# Fitting an antibody to a bacterial HORMA domain protein

Let's begin with an arginine. It sat on a helix of our target, a HORMA domain-containing protein from Gammaproteobacteria, and acidic side chains from our binder, an antibody Fv, gathered around it. Every structure you will meet here, and every effect on binding, came from computer prediction rather than from the bench.

Here is the target: MANRVIGQLRALAAKVATLFAELCEFQQRIWVVSIIKDAYTDTFIVNEGSFEVPMQWMHRKGYSAEMLARVDAMARSQVVQLEFGGQRHRLMRVK

And here is the starting antibody: VH: QVQLVQSGAEVKKPGSSVKVSCKASGYNFALYPLSWVRQAPGQGLEYLGIIKLFYDTTNYNEKFKGRVTITADKSTSTAYMELSSLRSEDTAVYYCARANYYEENGVFTFKVWGQGTMVTVSS VL: DVVMTQSPLSLPVTLGQPASISCRSSQSLVDDDGYDELYWFQQRPGQSPRRLIYEASNRASGVPDRFSGSGSGTDFTLKISRVEAEDVGVYYCMQSVQTPPTFGQGTKLEIK

Computed backbone of the complex, before any changes:
Amino acid sequence: MANRVIGQLRALAAKVATLFAELCEFQQRIWVVSIIKDAYTDTFIVNEGSFEVPMQWMHRKGYSAEMLARVDAMARSQVVQLEFGGQRHRLMRVK
Amino acid sequence: QVQLVQSGAEVKKPGSSVKVSCKASGYNFALYPLSWVRQAPGQGLEYLGIIKLFYDTTNYNEKFKGRVTITADKSTSTAYMELSSLRSEDTAVYYCARANYYEENGVFTFKVWGQGTMVTVSS
Amino acid sequence: DVVMTQSPLSLPVTLGQPASISCRSSQSLVDDDGYDELYWFQQRPGQSPRRLIYEASNRASGVPDRFSGSGSGTDFTLKISRVEAEDVGVYYCMQSVQTPPTFGQGTKLEIK
């Protein structure tokens, strides 16, 4: 009985977590990112909903805690420019 | 809720083509890439290709280049995979999957999967 | 293409006992950002695959904490600390450091 109840609670918790992840997806942020090095610019979107955790792209790039805080605080339409790894990263929050 | 619903099972003759549909709901279809993966009976998973809907670009596994075509209709939130010149070894369950895509490294992880579509190629 | 080799291919386990699945790649899975691009999926009988582990060691949302991933470079392990009946299925590793992403052969976990 106890093992079956625990198993049922775990199954319910997993289902609730899935539902929350699905609901939160509509509120996840999108940035247009330009990486500027010398004469070249590479521009793409970072859609937070396509990742596993918030700001995963920035974390994987190795943004410092200060850089992460600046990006996390961006309002829609705000532009932030960061110097990172000998390159300039320009981010615009569009959603 | 995020959902991918695929078209029904198909039985095909060798040399013909099959087109499998994948209807998305519960999210903004145009903002996420969508991929196709197949699984032959008793076998592992095999990647076919991806459509990056935001950019309207596709990329295919070289093994299937020339035989696979991935398209989408944004107005109906539906993606399609067409496989031509079918052979018996193309018998498989075909899955669409919404991908986690990382532009610079091409990283894929498949967060949401369709229910699968069995395609049987009988010789 | 990067070749992914799993072992064992068949894994009978007694309920409540641990299970361990190995995955080896033909080349390093470390990407330009220093991350191991190794993923684990579970496929229960008659169901679509479900993600378990991303970037070698991180549990996906909703995955029980009895699942853990470890390893780096070319050698990776999925562990289940105590196998439950619902864990029956086939487990796949996948690399995504290079296109095309490629999967291991699968490990069928069964209750004996």

I will number residues sequentially along each chain, without an antibody numbering scheme, which makes that arginine target R60. Light-chain D31, E37 and E55 formed salt bridges with it, while the heavy-chain loops lay along the target from F44 to F51. A script chose the mutations, and each mutant was built on the best design so far.

## The heavy-chain loops along the target strand

The first mutant, heavy-chain Y55L/R98N, appeared highly detrimental to predicted binding. Y55, in CDR-H2, had hydrogen-bonded to the backbone of target I45, and R98, in CDR-H3, had formed a salt bridge with target E25. Leucine has no hydroxyl and asparagine no charge, so neither could reproduce the old interaction. But the mutant could not be placed reliably on the target, and we cannot divide the blame.

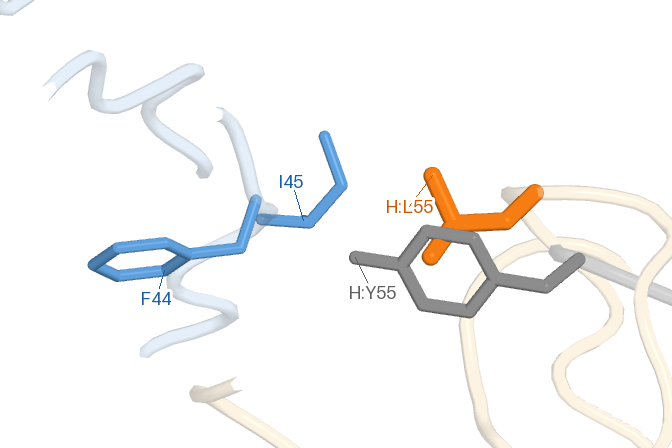
Heavy-chain Y55L is shown with the old side chain in gray, the new one in orange, and target F44 and I45 in blue. Dashes in these pictures mark polar contacts in a single prediction; the text goes by what most predictions agree on, which may be fewer bonds.

Computationally, the antibody carrying heavy-chain Y32W/Y55F bound far less favorably than the starting design. Y32, in CDR-H1, had rested against target N47, G49 and S50 and hydrogen-bonded to target E25. Tryptophan kept the packing without that bond. Phenylalanine at 55 gave up the bond to target I45 and lay against T43 and F44. New contacts formed elsewhere, so perhaps the lost hydroxyls, or the bulk of tryptophan, outweighed them.

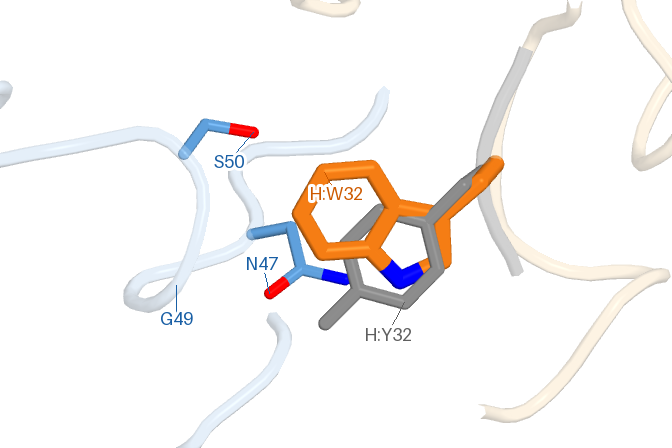
Heavy-chain Y32W is shown beside target N47, G49 and S50, with the old binder laid onto the new pose.

For heavy-chain F54L, the prediction came back about level with the starting design. This CDR-H2 residue leaned on target I45 before and after, which suggests that a hydrophobic side chain could serve there without being aromatic. The mutation was not kept.

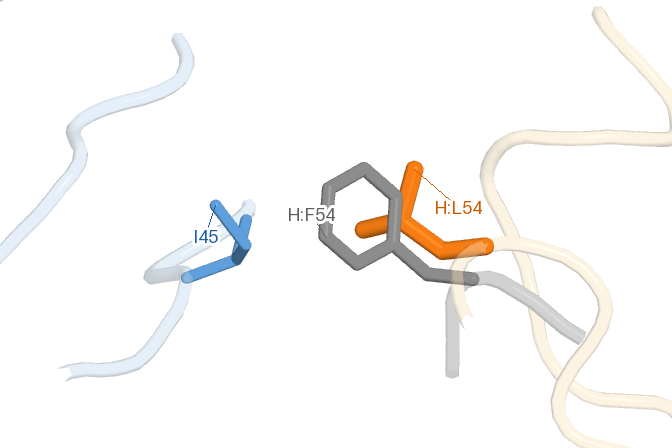
Heavy-chain F54L is shown next to target I45.

## Around target S50 and F51

Carrying heavy-chain N100K, the antibody was predicted to be a weaker binder than the starting design. N100, in CDR-H3, had touched target S50 and hydrogen-bonded to its backbone. Lysine lost that bond, reached across target S50 and F51, and brought its positive charge close to target R60. Repulsion is a plausible explanation.

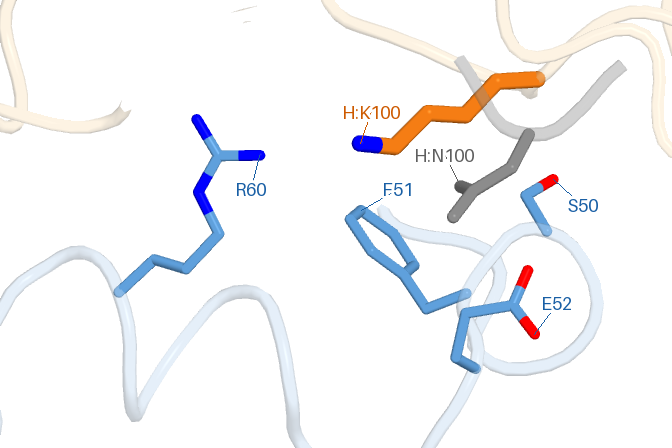
Heavy-chain N100K is shown with target S50, F51, E52 and R60.

For heavy-chain N100D, the computed verdict was improved binding, and this became the best design so far. Aspartate stayed against target S50, and notice that it too lost the backbone hydrogen bond. Elsewhere, heavy-chain N28, A30 and F54 gained contact with target L23, L19 and L12, respectively, while heavy-chain L31 lost its backbone bond to target N47. Comparing lysine with aspartate, I would infer that negative charge suited the neighborhood of target R60, although D100 formed no salt bridge.

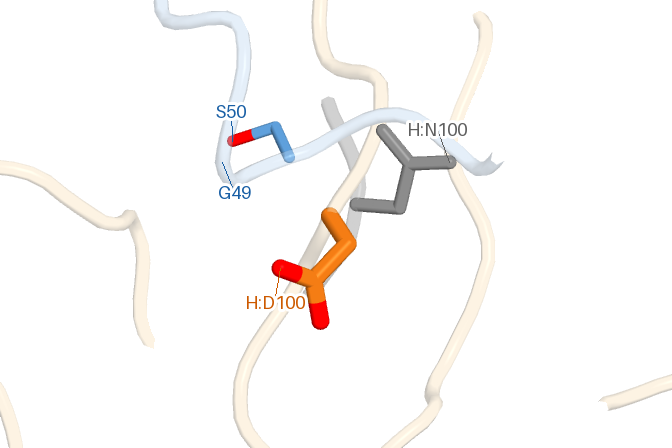
Heavy-chain N100D is shown near target G49 and S50, with the old binder laid onto the new pose.

Judged against that design, heavy-chain Y32L greatly diminished predicted binding. The tyrosine had by now hydrogen-bonded to target N47 while still covering N47, G49 and S50. Leucine reached only N47. Other contacts went as well, including the bond from heavy-chain Y55 to target I45 and the salt bridge from heavy-chain K111 to target E52. A shorter, branched side chain apparently could not cover these small residues as the flat ring had.

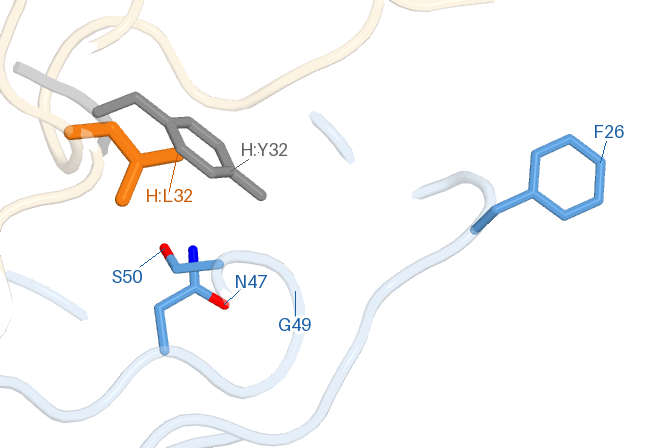
Heavy-chain Y32L is shown with target F26, N47, G49 and S50.

Heavy-chain Y101A/Y102N appeared beneficial to binding in the prediction, and both mutations were carried forward with N100D. In CDR-H3, Y101 had lain against target F51 and R60, hydrogen-bonded to R60, and made a backbone-to-backbone bond with target S50. Alanine only grazed S50 and F51. Its neighbor Y102 had made no lasting contact, whereas N102 settled against target F51.

Heavy-chain L31 regained its bond to target N47, Y32 lost its own, and N28 and A30 left the target's leucines. These contacts do not readily explain the gain, and neither mutation was tested alone.

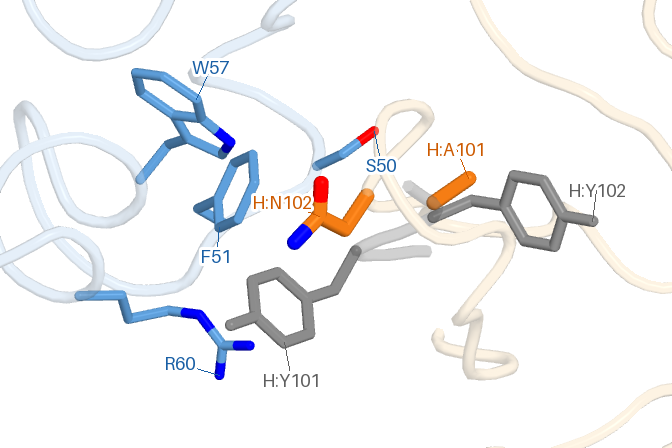
Heavy-chain Y101A/Y102N is shown with target S50, F51, W57 and R60.

## The charged stretch from target E52 to R60

In the computation, the antibody with heavy-chain E103D/K111N bound much less favorably than the best design so far. Both positions were in CDR-H3. E103 had rested on target I45, while K111 had bonded to the backbone of target F51 and paired with target E52. Both replacements shortened a side chain, and one removed a positive charge. Lost reach may have mattered, but there was no trustworthy bound arrangement to inspect.

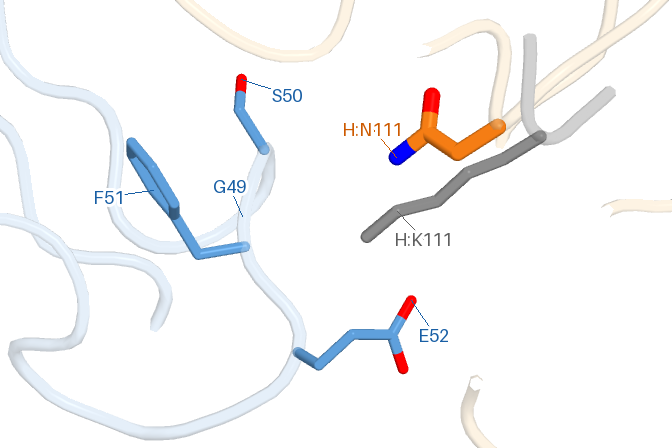
Heavy-chain K111N is shown with target G49, S50, F51 and E52.

Light-chain Y54N/E55D, set against the same design, came out far worse in predicted binding. Framework residue Y54 had lain against target E52, and E55, in CDR-L2, had formed a salt bridge with target R60. Asparagine offers much less surface than tyrosine, and aspartate holds its charge one carbon closer to the backbone. Either could have hurt, though again the antibody found no dependable placement.

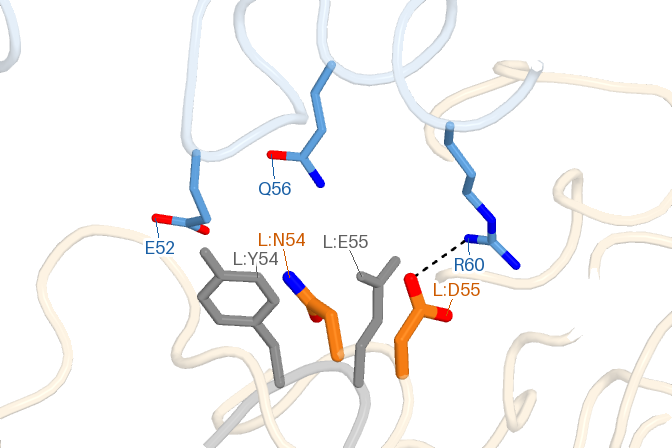
Light-chain Y54N/E55D is shown with target E52, Q56 and R60.

Carrying heavy-chain N102M/K111L, the antibody was expected to be a far weaker binder than the best design so far. Methionine kept the contact with target F51 and extended to W57 and R60. Leucine at 111, unable to offer a side-chain hydrogen bond or a salt bridge, lost hold of target F51 and E52. I suspect that losing the lysine outweighed the added packing, but the methionine could have been unhelpful too.

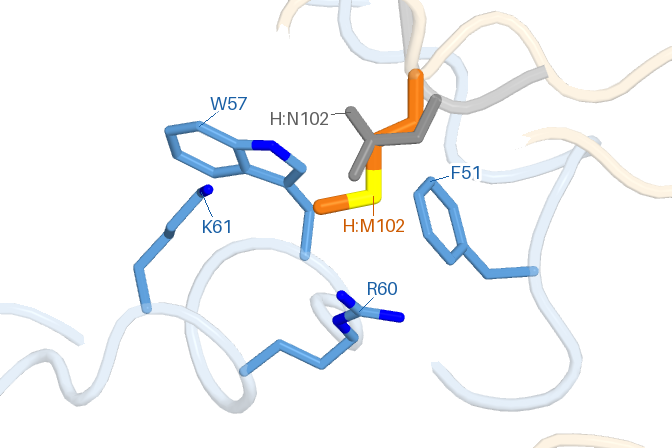
Heavy-chain N102M is shown with target F51, W57, R60 and K61.

## CDR-H1 and its neighbors

On heavy-chain Y32F/D100A, the computed call was sharply weakened binding. Phenylalanine stayed against target N47 and G49 but no longer reached S50, which alanine at 100 still touched. Light-chain E55 gained contacts with target Q56 and R60, and heavy-chain K111 lost its salt bridge to target E52. A hydroxyl and a negative charge disappeared together, so either or both could account for the fall.

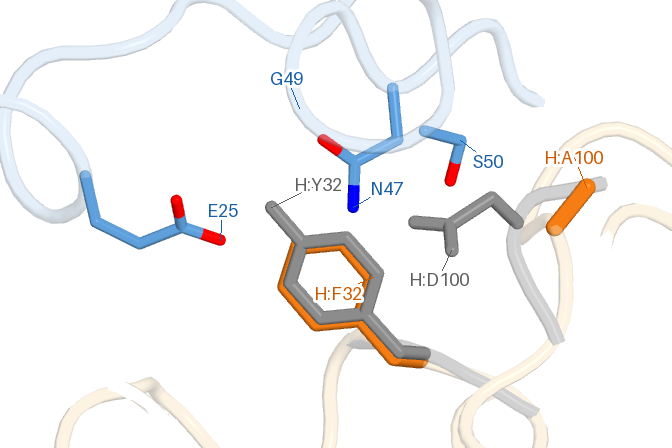
Heavy-chain Y32F/D100A is shown with target E25, N47, G49 and S50, with the old binder laid onto the new pose.

Compared with the best design so far, heavy-chain P33A/Y55L gave much poorer modelled binding. Position 33, in CDR-H1, had no persistent target contact as either residue. Y55 had only brushed target I45, and leucine only brushed T43. The direct contacts explain little here. However, heavy-chain Y32 slipped off target S50 and light-chain D33 lost its salt bridge to target R60, so a change in loop shape, perhaps from removing the rigid proline, is possible.

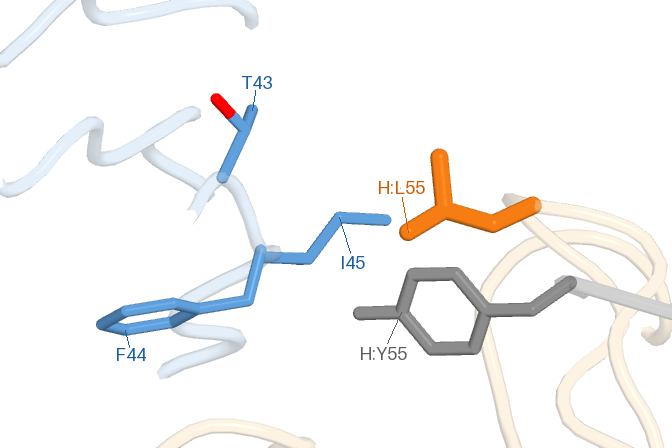
Heavy-chain Y55L is shown beside target T43, F44 and I45.

Heavy-chain Y32D appeared severely detrimental to predicted binding. Aspartate hydrogen-bonded to target N47 but gave up the ring's packing across N47, G49 and S50. Heavy-chain R98 gained a bond to the backbone of target G49, while heavy-chain L31 lost its bond to target N47 and heavy-chain E104 lost contact with target F44 and W57. A hydrogen bond, it seems, was no substitute for the broad face of tyrosine.

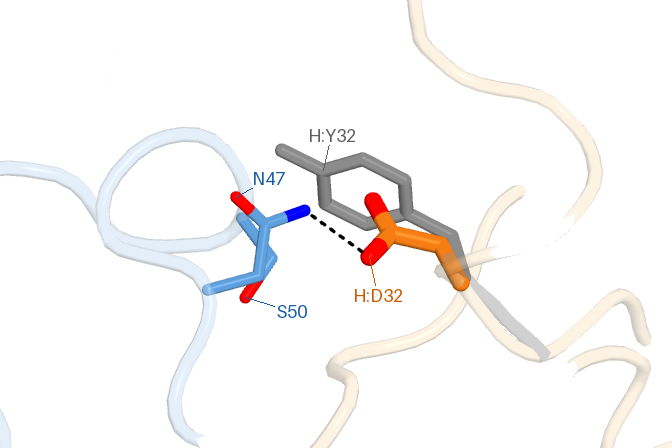
Heavy-chain Y32D is shown near target N47 and S50, with the old binder laid onto the new pose.

Computationally, the antibody carrying heavy-chain N28P/A101L bound more favorably than the best design so far, and took its place. N28, in CDR-H1, had lacked a stable partner, whereas proline nestled against target L23 and F26. Leucine at 101 merely skimmed target S50. Heavy-chain L31 and F54 gained contact with target L19 and L12, respectively, and heavy-chain Y32 recovered its bond to target N47.

In exchange, the L31 backbone bond to target N47 and the K111 salt bridge to target E52 were lost. Better coverage of the hydrophobic patch is a reasonable reading, although we cannot credit the proline alone.

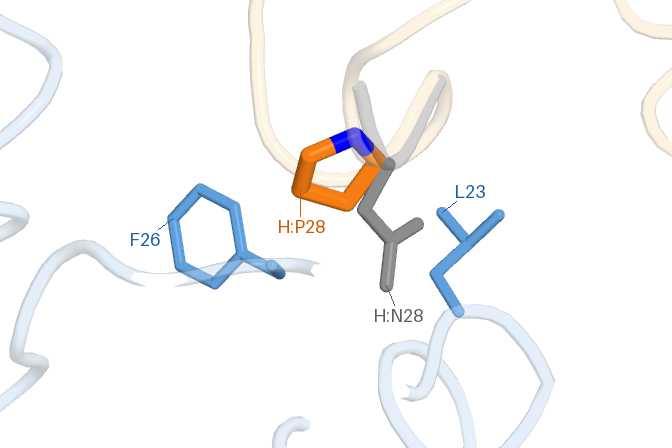
Heavy-chain N28P is shown with target L23 and F26, with the old binder laid onto the new pose.

## CDR-L1 beside target R60

For light-chain Y35V, predicted binding came out worse than for the best design so far. Tyrosine and valine both touched target R60, but heavy-chain F54 lost contact with target L12, and heavy-chain E103 lost its bond to the backbone of target I45. An aromatic ring can lie broadly against an arginine, so the smaller valine may have let the whole antibody sit differently.

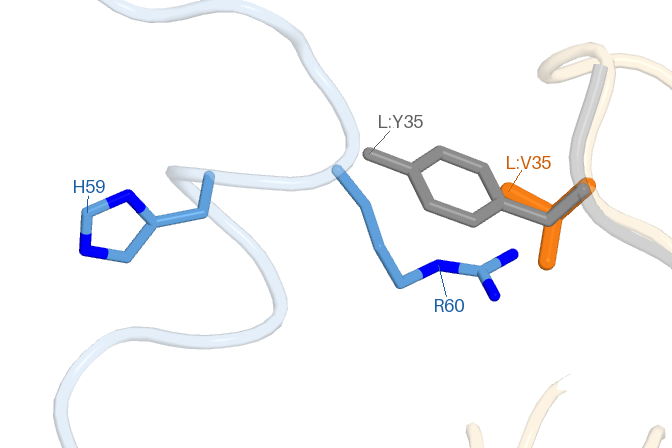
Light-chain Y35V is shown with target H59 and R60.

## The interface as a whole

The best design overall carried heavy-chain N28P/N100D/Y101L/Y102N, with the light chain unchanged. It was predicted to bind far better than the starting antibody, and its interface was modelled with confidence.

Here is its sequence: VH: QVQLVQSGAEVKKPGSSVKVSCKASGYPFALYPLSWVRQAPGQGLEYLGIIKLFYDTTNYNEKFKGRVTITADKSTSTAYMELSSLRSEDTAVYYCARADLNEENGVFTFKVWGQGTMVTVSS VL: DVVMTQSPLSLPVTLGQPASISCRSSQSLVDDDGYDELYWFQQRPGQSPRRLIYEASNRASGVPDRFSGSGSGTDFTLKISRVEAEDVGVYYCMQSVQTPPTFGQGTKLEIK

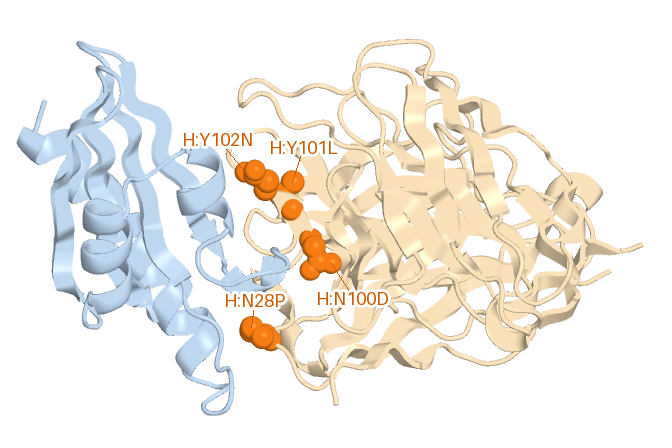
The whole final complex is shown with the target in pale blue, the binder in pale orange, and the side chains that differ from the start as orange spheres.

So what does this target want from a binder? Around its R60 and K61, the predictions favored a design rich in acidic side chains: light-chain D31, D33, E37 and E55 and heavy-chain E104, with the ring of light-chain Y35 against the arginine. Target E52 was met by the positive charge of light-chain R51 and the ring of light-chain Y54. Most of these roles rest on modelled contacts rather than on single mutations.

Across target N47 to F51, the predictions favored tyrosine at heavy-chain 32 and aspartate at 100, in a design where heavy-chain R98 and K111 bonded to the target backbone and N102 touched F51. Over target L12, L19, L23 and F26, they favored nonpolar cover from heavy-chain P28, A30, L31 and F54, although leucine had served about as well at 54 in the starting design.

They argued against lysine at heavy-chain 100, leucine or aspartate at heavy-chain 32, and valine at light-chain 35. Every mutant that altered heavy-chain P33, Y55, R98, E103 or K111, or light-chain Y54 and E55, also fared far worse in prediction. Those mutations always came in pairs, so treat the positions with caution, and remember that their separate contributions remained unknown.